# Reading a nanobody interface through its substitutions

The target is sulfite reductase from an unclassified Thermopetrobacter, possibly a single domain of it: MPTTIQHIIHPGATSDTPEFPDAPPEWSPAMAVERAKELGIEMTDEIREVIRVLQGAYRDEPEPPLRRLHDALEGRFAKQGGVKHLYAVFGRGPITAGCYLAGLQPPAGAVDQGFGSVA

The starting nanobody, numbered sequentially like the target, is: QVQLQESGGGLVQPGGSLRLSCAASGSTSGYIIRGWYRQAPGKQREPVAISLNSGTTAYAEPVKGRFTISRDNAQNKVYLQMNSLKPEDTAVYYCWLRGRTPRIQSWGQGTQVTVSS

Predicted structure:
Amino acid sequence: MPTTIQHIIHPGATSDTPEFPDAPPEWSPAMAVERAKELGIEMTDEIREVIRVLQGAYRDEPEPPLRRLHDALEGRFAKQGGVKHLYAVFGRGPITAGCYLAGLQPPAGAVDQGFGSVA
Amino acid sequence: QVQLQESGGGLVQPGGSLRLSCAASGSTSGYIIRGWYRQAPGKQREPVAISLNSGTTAYAEPVKGRFTISRDNAQNKVYLQMNSLKPEDTAVYYCWLRGRTPRIQSWGQGTQVTVSS
């Protein structure tokens, strides 16, 4: 990866194919693919759209509450069945897993302090 | 929002050194990049050095090997050690914090660095 300051802080702005305009610093689509493989999740166009929605929510505020992320996903995927559909697609809590793929810190209420995600 | 105050600027001879400091007051929890920009007279403000929470650092080409960014997270401070200074380094230097997106950023007021014999 090129290591100029601009490439590090604005990866979405320096891409020839700006699929992820709101990508956080140091994030790349290759990172998301590797993380999906780690979690046993197939990287589909639908998963990429989840990443874009989550990255967009973090563009608008630095620490979006769980409700904001839930509502953003529910709205975007309403025709497919909303967040319930995404649970099936991810095989686990889609907000925590989606944030992991997207290079984002999930909100505290999304993560069970045990060994699983509750959202 | 966070308030940033730079210090350590001044007049120095070519080949000299300066250490800039930036103190942050207020919460920095939404910020993941600390850095320095500079603006010379008649030029655009340009990045000089960054330090990310991940430990990644990066420098603009004209300052590589001469400038070092460091941080003290416990005291909410960021430093820029500037060695082997050249007249071309003359500029106002700005402390800068950035969140995950460009909408989330904060700037200091700047400190003047003048390199002249």

Every structure here is computed, and every verdict on binding comes from a prediction about the interface, not a measurement.

## 1. Binder position 96

What is the expected effect of p.Trp96Tyr relative to the template, our best design so far and for now the starting nanobody?

Binding is likely comparable. The substitution trades a large aromatic side chain in the binder's CDR3 loop for a smaller one with a hydroxyl. Neither design has a reliable placement on the target, so there are no contacts to compare. Trp96 stays.

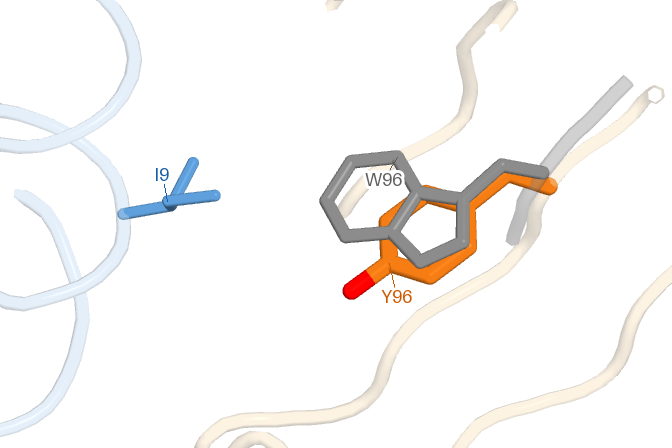
Close-up of p.Trp96Tyr with target Ile9, showing the old side chain in gray, the new one in orange and the target in blue. Each close-up shows one of several predicted models, with close polar atoms joined by dashes; the text counts only contacts that most of the models share.

## 2. Binder positions 33, 50 and 101

If the binder carried p.Ile33Arg + p.Ile50Phe + p.Thr101Met, would it bind more strongly?

No, it is predicted to weaken. The variant puts a charge in CDR1, an aromatic ring in CDR2 and a longer side chain in CDR3. Its docking remains uncertain, and we cannot assign the loss to any one substitution. None is kept.

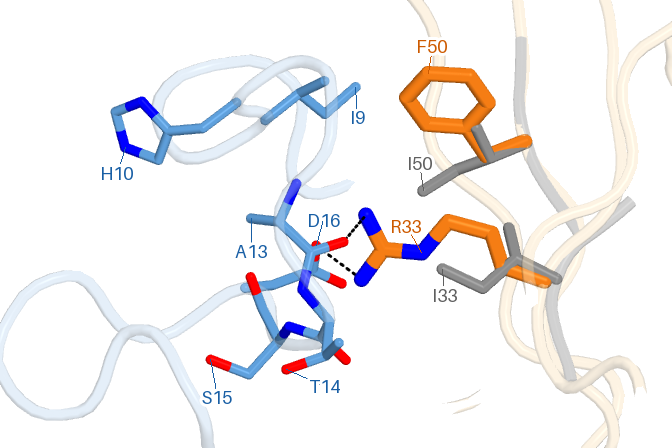
Close-up of p.Ile33Arg + p.Ile50Phe, with the old binder laid onto the new pose and target Ile9, His10 and Ala13 through Asp16 drawn.

## 3. Binder positions 52, 98 and 100

Does p.Leu52Lys + p.Arg98Ile + p.Arg100Tyr improve, impair or maintain binding?

It likely impairs it. CDR2 gains a positive charge, while the CDR3 positions exchange theirs for an aliphatic and an aromatic side chain. Without a dependable model of the complex, contacts offer no explanation, and the verdict applies only to the combination. The template is unchanged.

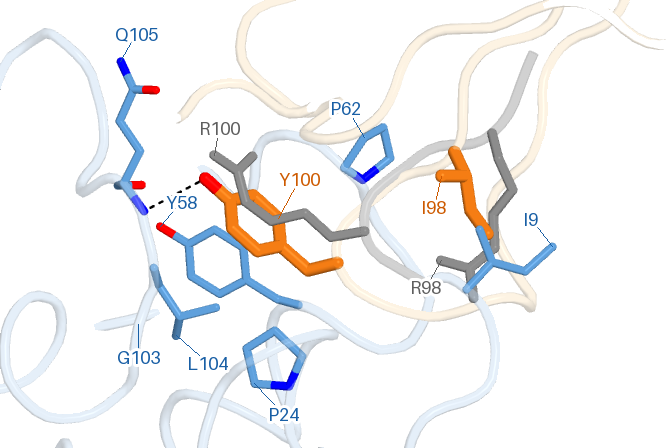
Close-up of p.Arg98Ile + p.Arg100Tyr, with target residues including Ile9, Pro24, Tyr58 and Leu104.

## 4. Binder position 103

How should we expect p.Arg103Glu to compare with the template?

It likely binds less well. The substitution reverses a charge in CDR3, which invites an electrostatic explanation. With neither design convincingly docked, however, we have no partner residue to point to. Arg103 remains.

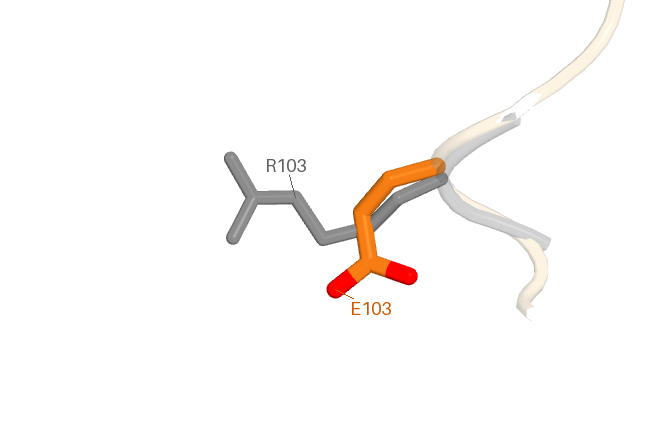
Close-up of p.Arg103Glu, with the old binder laid onto the new pose and no target residue near enough to draw.

## 5. Binder position 50

Would p.Ile50Val strengthen binding?

No, predicted binding stays about the same. Valine keeps the branched, hydrophobic character of this CDR2 position with one carbon fewer. The binder still has no settled position on the target, so the tie says little about what this site prefers. The template keeps Ile50.

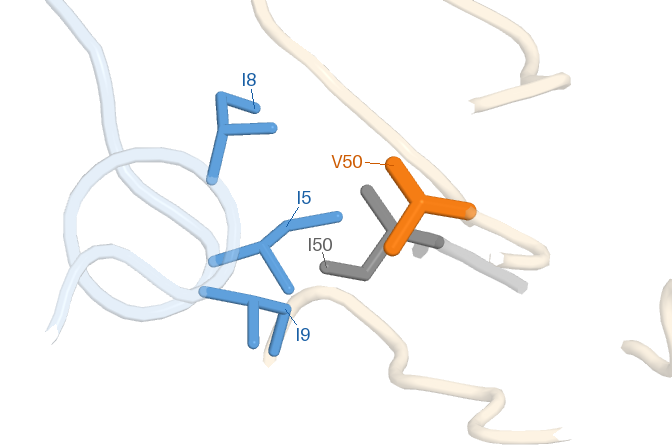
Close-up of p.Ile50Val with target Ile5, Ile8 and Ile9.

## 6. Binder position 101

Is p.Thr101Gly likely to help, hurt or make no difference?

It likely helps, and by a large margin. With threonine at this CDR3 position the binder has no reliable placement. With glycine it gains one, and Gly101 just brushes target Tyr58 and Arg59, both in a helix.

Such light contact hardly accounts for so large a gain. Glycine has no side chain and can adopt backbone angles that are difficult for other residues, so a reasonable inference is that it lets the loop settle against the target. This variant becomes the template.

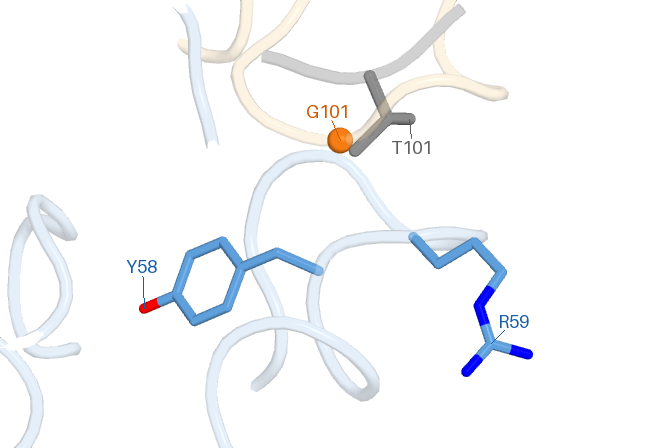
Close-up of p.Thr101Gly with target Tyr58 and Arg59.

## 7. Binder position 52

What binding outcome do we expect from p.Leu52Glu?

It is likely far weaker than the template. Binder Leu52, in CDR2, rests against target Glu26, and with glutamate in its place the model no longer docks the binder with confidence. Repulsion between the acids could contribute, but so could simply replacing a hydrophobic side chain with a charged one that prefers water. Leu52 stays.

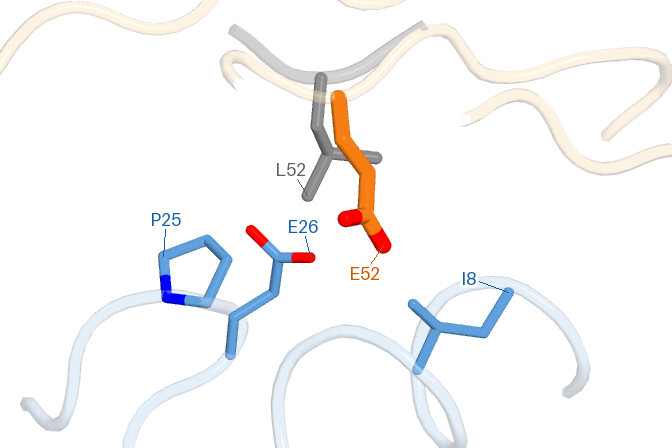
Close-up of p.Leu52Glu, with the variant laid onto the earlier design's pose beside target Ile8, Pro25 and Glu26.

## 8. Binder position 100

If the binder carried p.Arg100Tyr alone, would its binding get stronger?

Yes, it is predicted to strengthen. Binder Arg100, in CDR3, lies against target Pro24 and Leu104. Tyrosine keeps those neighbors, reaches target Tyr58 and forms a hydrogen bond to the backbone of target Gln105. Elsewhere, binder Pro102 loses its contact with target Asp22.

A patch of proline, leucine and tyrosine plausibly suits a flat ring better than a flexible, charged side chain. The same substitution appeared in variant 3, with companions and on another template, so a poor combination need not rule out its members. Tyr100 joins the template.

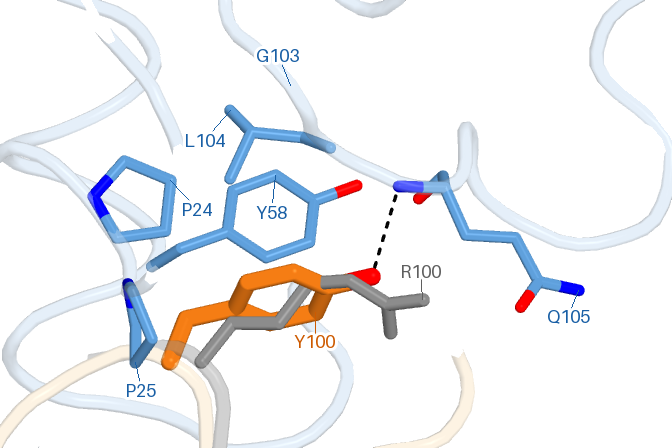
Close-up of p.Arg100Tyr, with target residues including Pro24, Tyr58, Leu104 and Gln105.

## 9. Binder positions 100, 101 and 104

Does p.Tyr100Phe + p.Gly101Leu + p.Ile104Ser improve, impair or maintain binding?

It likely impairs it severely. In the template's CDR3, Tyr100 covers the patch around target Pro24, Gly101 grazes target Tyr58 and Arg59, and Ile104 lies along target Arg59 through Pro62. The variant has no trustworthy docking at all.

Leucine is a natural suspect, since it puts bulk where removing a side chain helped so much. But the hydroxyl at 100 and the hydrophobic side chain at 104 disappear too, and this variant cannot separate the effects. It is set aside.

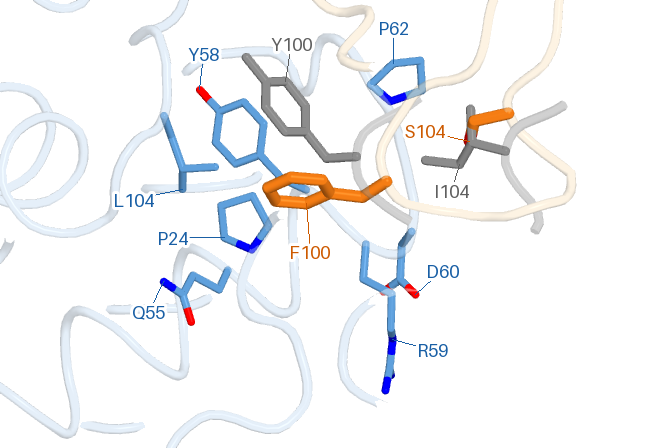
Close-up of p.Tyr100Phe + p.Ile104Ser, with target residues including Pro24, Tyr58, Arg59, Asp60 and Pro62.

## 10. Binder positions 100, 103 and 104

What is the expected outcome of p.Tyr100Phe + p.Arg103Ser + p.Ile104Ser relative to the template?

Binding is likely improved. Binder Phe100 gives up the hydrogen bond to target Gln105, but packs against that residue and against target Pro24, Tyr58, Gly103 and Leu104. Binder Arg103 had a mixed environment, forming a salt bridge with target Asp60 while sitting close to the like charge of target Arg59. Ser103 has neither interaction, and nestles against both residues. Binder Ser104 keeps the isoleucine's contacts with target Asp60, Glu61 and Pro62.

Each serine also makes a backbone-to-backbone hydrogen bond with target Arg59. Farther away, binder Ile33 and Arg98 now meet target Ile9, and binder Pro102 regains target Asp22.

The loop may be fitting more closely along the target's backbone, though no single substitution can take the credit. Phe100 and Ser104 were also in variant 9, which adds to the suspicion of Leu101 without isolating it. All three substitutions enter the template.

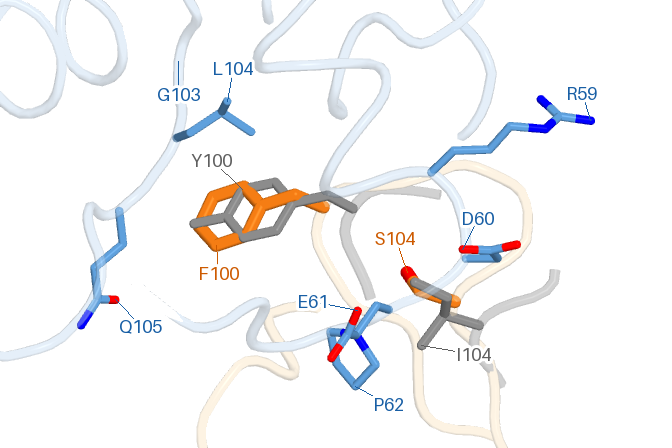
Close-up of p.Tyr100Phe + p.Ile104Ser, with target Arg59 through Pro62 and Gly103 through Gln105.

## 11. Binder position 52

Would the binder hold the target more tightly with p.Leu52Arg?

No, it is predicted to bind far more weakly. Binder Leu52 now packs against target Ile8 as well as Glu26. Arginine might in principle pair with that glutamate, yet the variant loses its reliable placement.

Since either charge fares badly here, repulsion from target Glu26 cannot be the whole story. The site more probably needs a compact, uncharged side chain beside target Ile8, a reading that also fits the lysine in variant 3. Leu52 is retained.

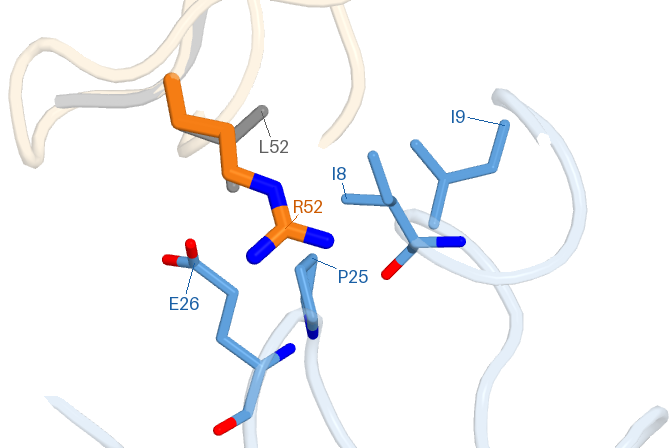
Close-up of p.Leu52Arg, with the variant laid onto the earlier design's pose beside target Ile8, Ile9, Pro25 and Glu26.

## 12. Binder position 29

Is p.Ser29Asn likely to raise, lower or preserve affinity?

It likely preserves it. Binder Ser29, in CDR1, forms a hydrogen bond with target Glu63, whereas asparagine only skims that residue and target Pro62. The bond seems to be worth little, perhaps because water can satisfy the same polar groups. The template keeps Ser29.

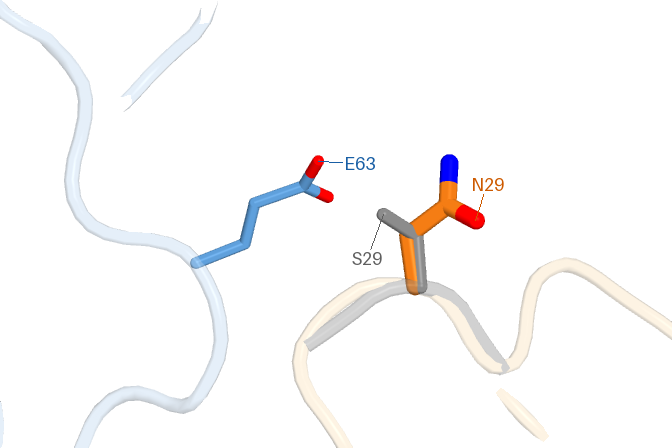
Close-up of p.Ser29Asn with target Glu63.

## 13. Binder position 59

How is p.Tyr59Phe expected to compare with the template?

It is likely comparable. Binder Tyr59, in CDR2, makes only glancing contact with target Ile5, and phenylalanine does the same. The hydroxyl has no evident job at the interface, so removing it appears to change little. Tyr59 stays.

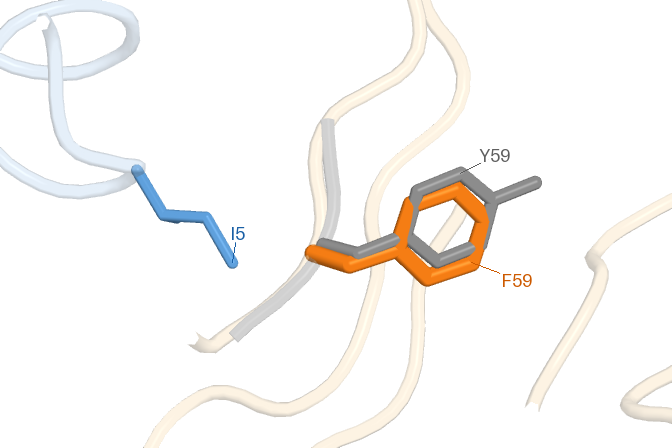
Close-up of p.Tyr59Phe with target Ile5.

## 14. Binder position 100

If the binder carried p.Phe100Asn, would binding get stronger?

No, it is expected to weaken sharply. Asparagine still reaches target Pro24, Tyr58 and Leu104, but not the ring's other partners, target Gly103 and Gln105. The losses spread: binder Ile33 leaves target Ile9, binder Arg98 leaves target Pro25, and binder Gly101 loses the backbone hydrogen bond it makes with target Tyr58 in the template.

A small polar amide is a poor cover for this largely nonpolar patch. Together with the gain from arginine to tyrosine, this suggests that an aromatic ring here anchors the surrounding interface. Phe100 is kept.

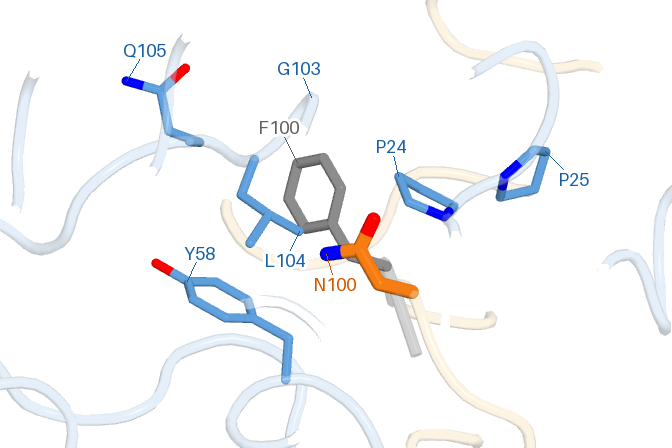
Close-up of p.Phe100Asn, with target residues including Pro24, Tyr58, Gly103, Leu104 and Gln105.

## 15. Binder position 101

Does p.Gly101Ala improve, impair or maintain binding?

It likely impairs it greatly. The added methyl group packs against target Arg59, but the glycine's backbone hydrogen bond with target Tyr58 is gone. Binder Ser103 still forms a hydrogen bond to the backbone of target Arg59, though no longer through its own backbone. Binder Pro102 loses contact with target Arg59, and binder Arg98 no longer packs against target Ile9.

Even the smallest addition seems to disturb the loop, through crowding or by restricting its backbone angles. That inference fits threonine too, as well as the combinations carrying methionine or leucine. Gly101 remains.

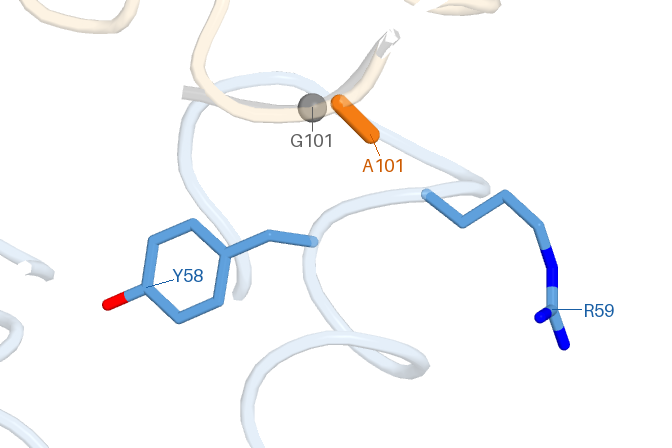
Close-up of p.Gly101Ala with target Tyr58 and Arg59.

## 16. Binder position 103

What do we expect from p.Ser103His relative to the template?

Binding is likely comparable. Histidine preserves the serine's backbone hydrogen bond with target Arg59 and its packing against target Arg59 and Asp60. It adds a hydrogen bond to target Asp60, with no clear predicted benefit. The shared backbone contact may matter more than which of these side chains is present. Ser103 stays.

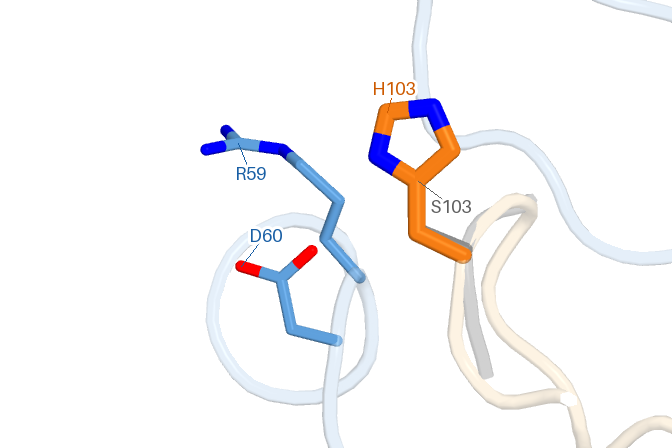
Close-up of p.Ser103His with target Arg59 and Asp60.

## What this target wants from a binder

The best design is variant 10, which carries p.Arg100Phe + p.Thr101Gly + p.Arg103Ser + p.Ile104Ser relative to the start. Its modelled interface is confident, and its predicted binding is far better than the starting nanobody's.

Its sequence is: QVQLQESGGGLVQPGGSLRLSCAASGSTSGYIIRGWYRQAPGKQREPVAISLNSGTTAYAEPVKGRFTISRDNAQNKVYLQMNSLKPEDTAVYYCWLRGFGPSSQSWGQGTQVTVSS

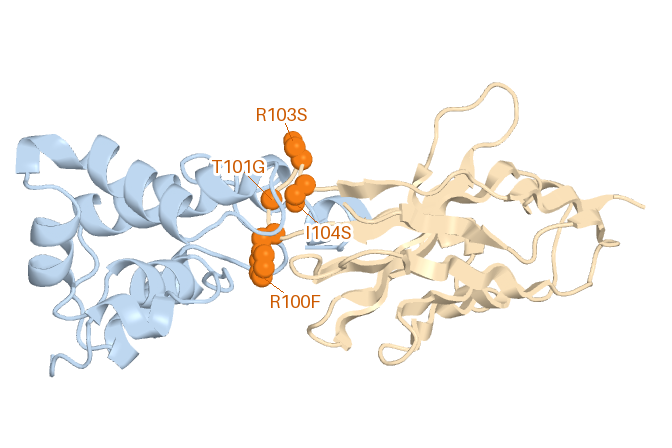
The whole final complex, with the target in pale blue, the binder in pale orange and the side chains that differ from the start as orange spheres.

The predictions favor a CDR3 that pairs an aromatic anchor with a close backbone fit. Binder position 100 does best with phenylalanine or tyrosine on the patch formed by target Pro24, Tyr58 and Leu104. Position 101 calls for glycine, whose backbone bonds to that of target Tyr58. Serines at binder positions 103 and 104 accompany backbone pairing with target Arg59, although their separate contributions are unknown and histidine serves about as well at 103.

A hydrophobic surface supports this loop. Binder Leu52 meets target Ile8 and Glu26, while binder Ile33, Pro47, Ile50 and Trp96 help cover the helix bearing target Ile5, Ile8 and Ile9. Binder Arg98 bonds to the backbone of target Ile9, and binder Ser54 and Thr56 form hydrogen bonds with target Glu26. Of these, only position 52 was varied in a confidently docked design.

The predictions are indifferent to the modest changes tried at binder positions 29 and 59. They argue against a charge of either sign at 52, a small polar residue such as asparagine at 100, and any side chain at 101, even a methyl group.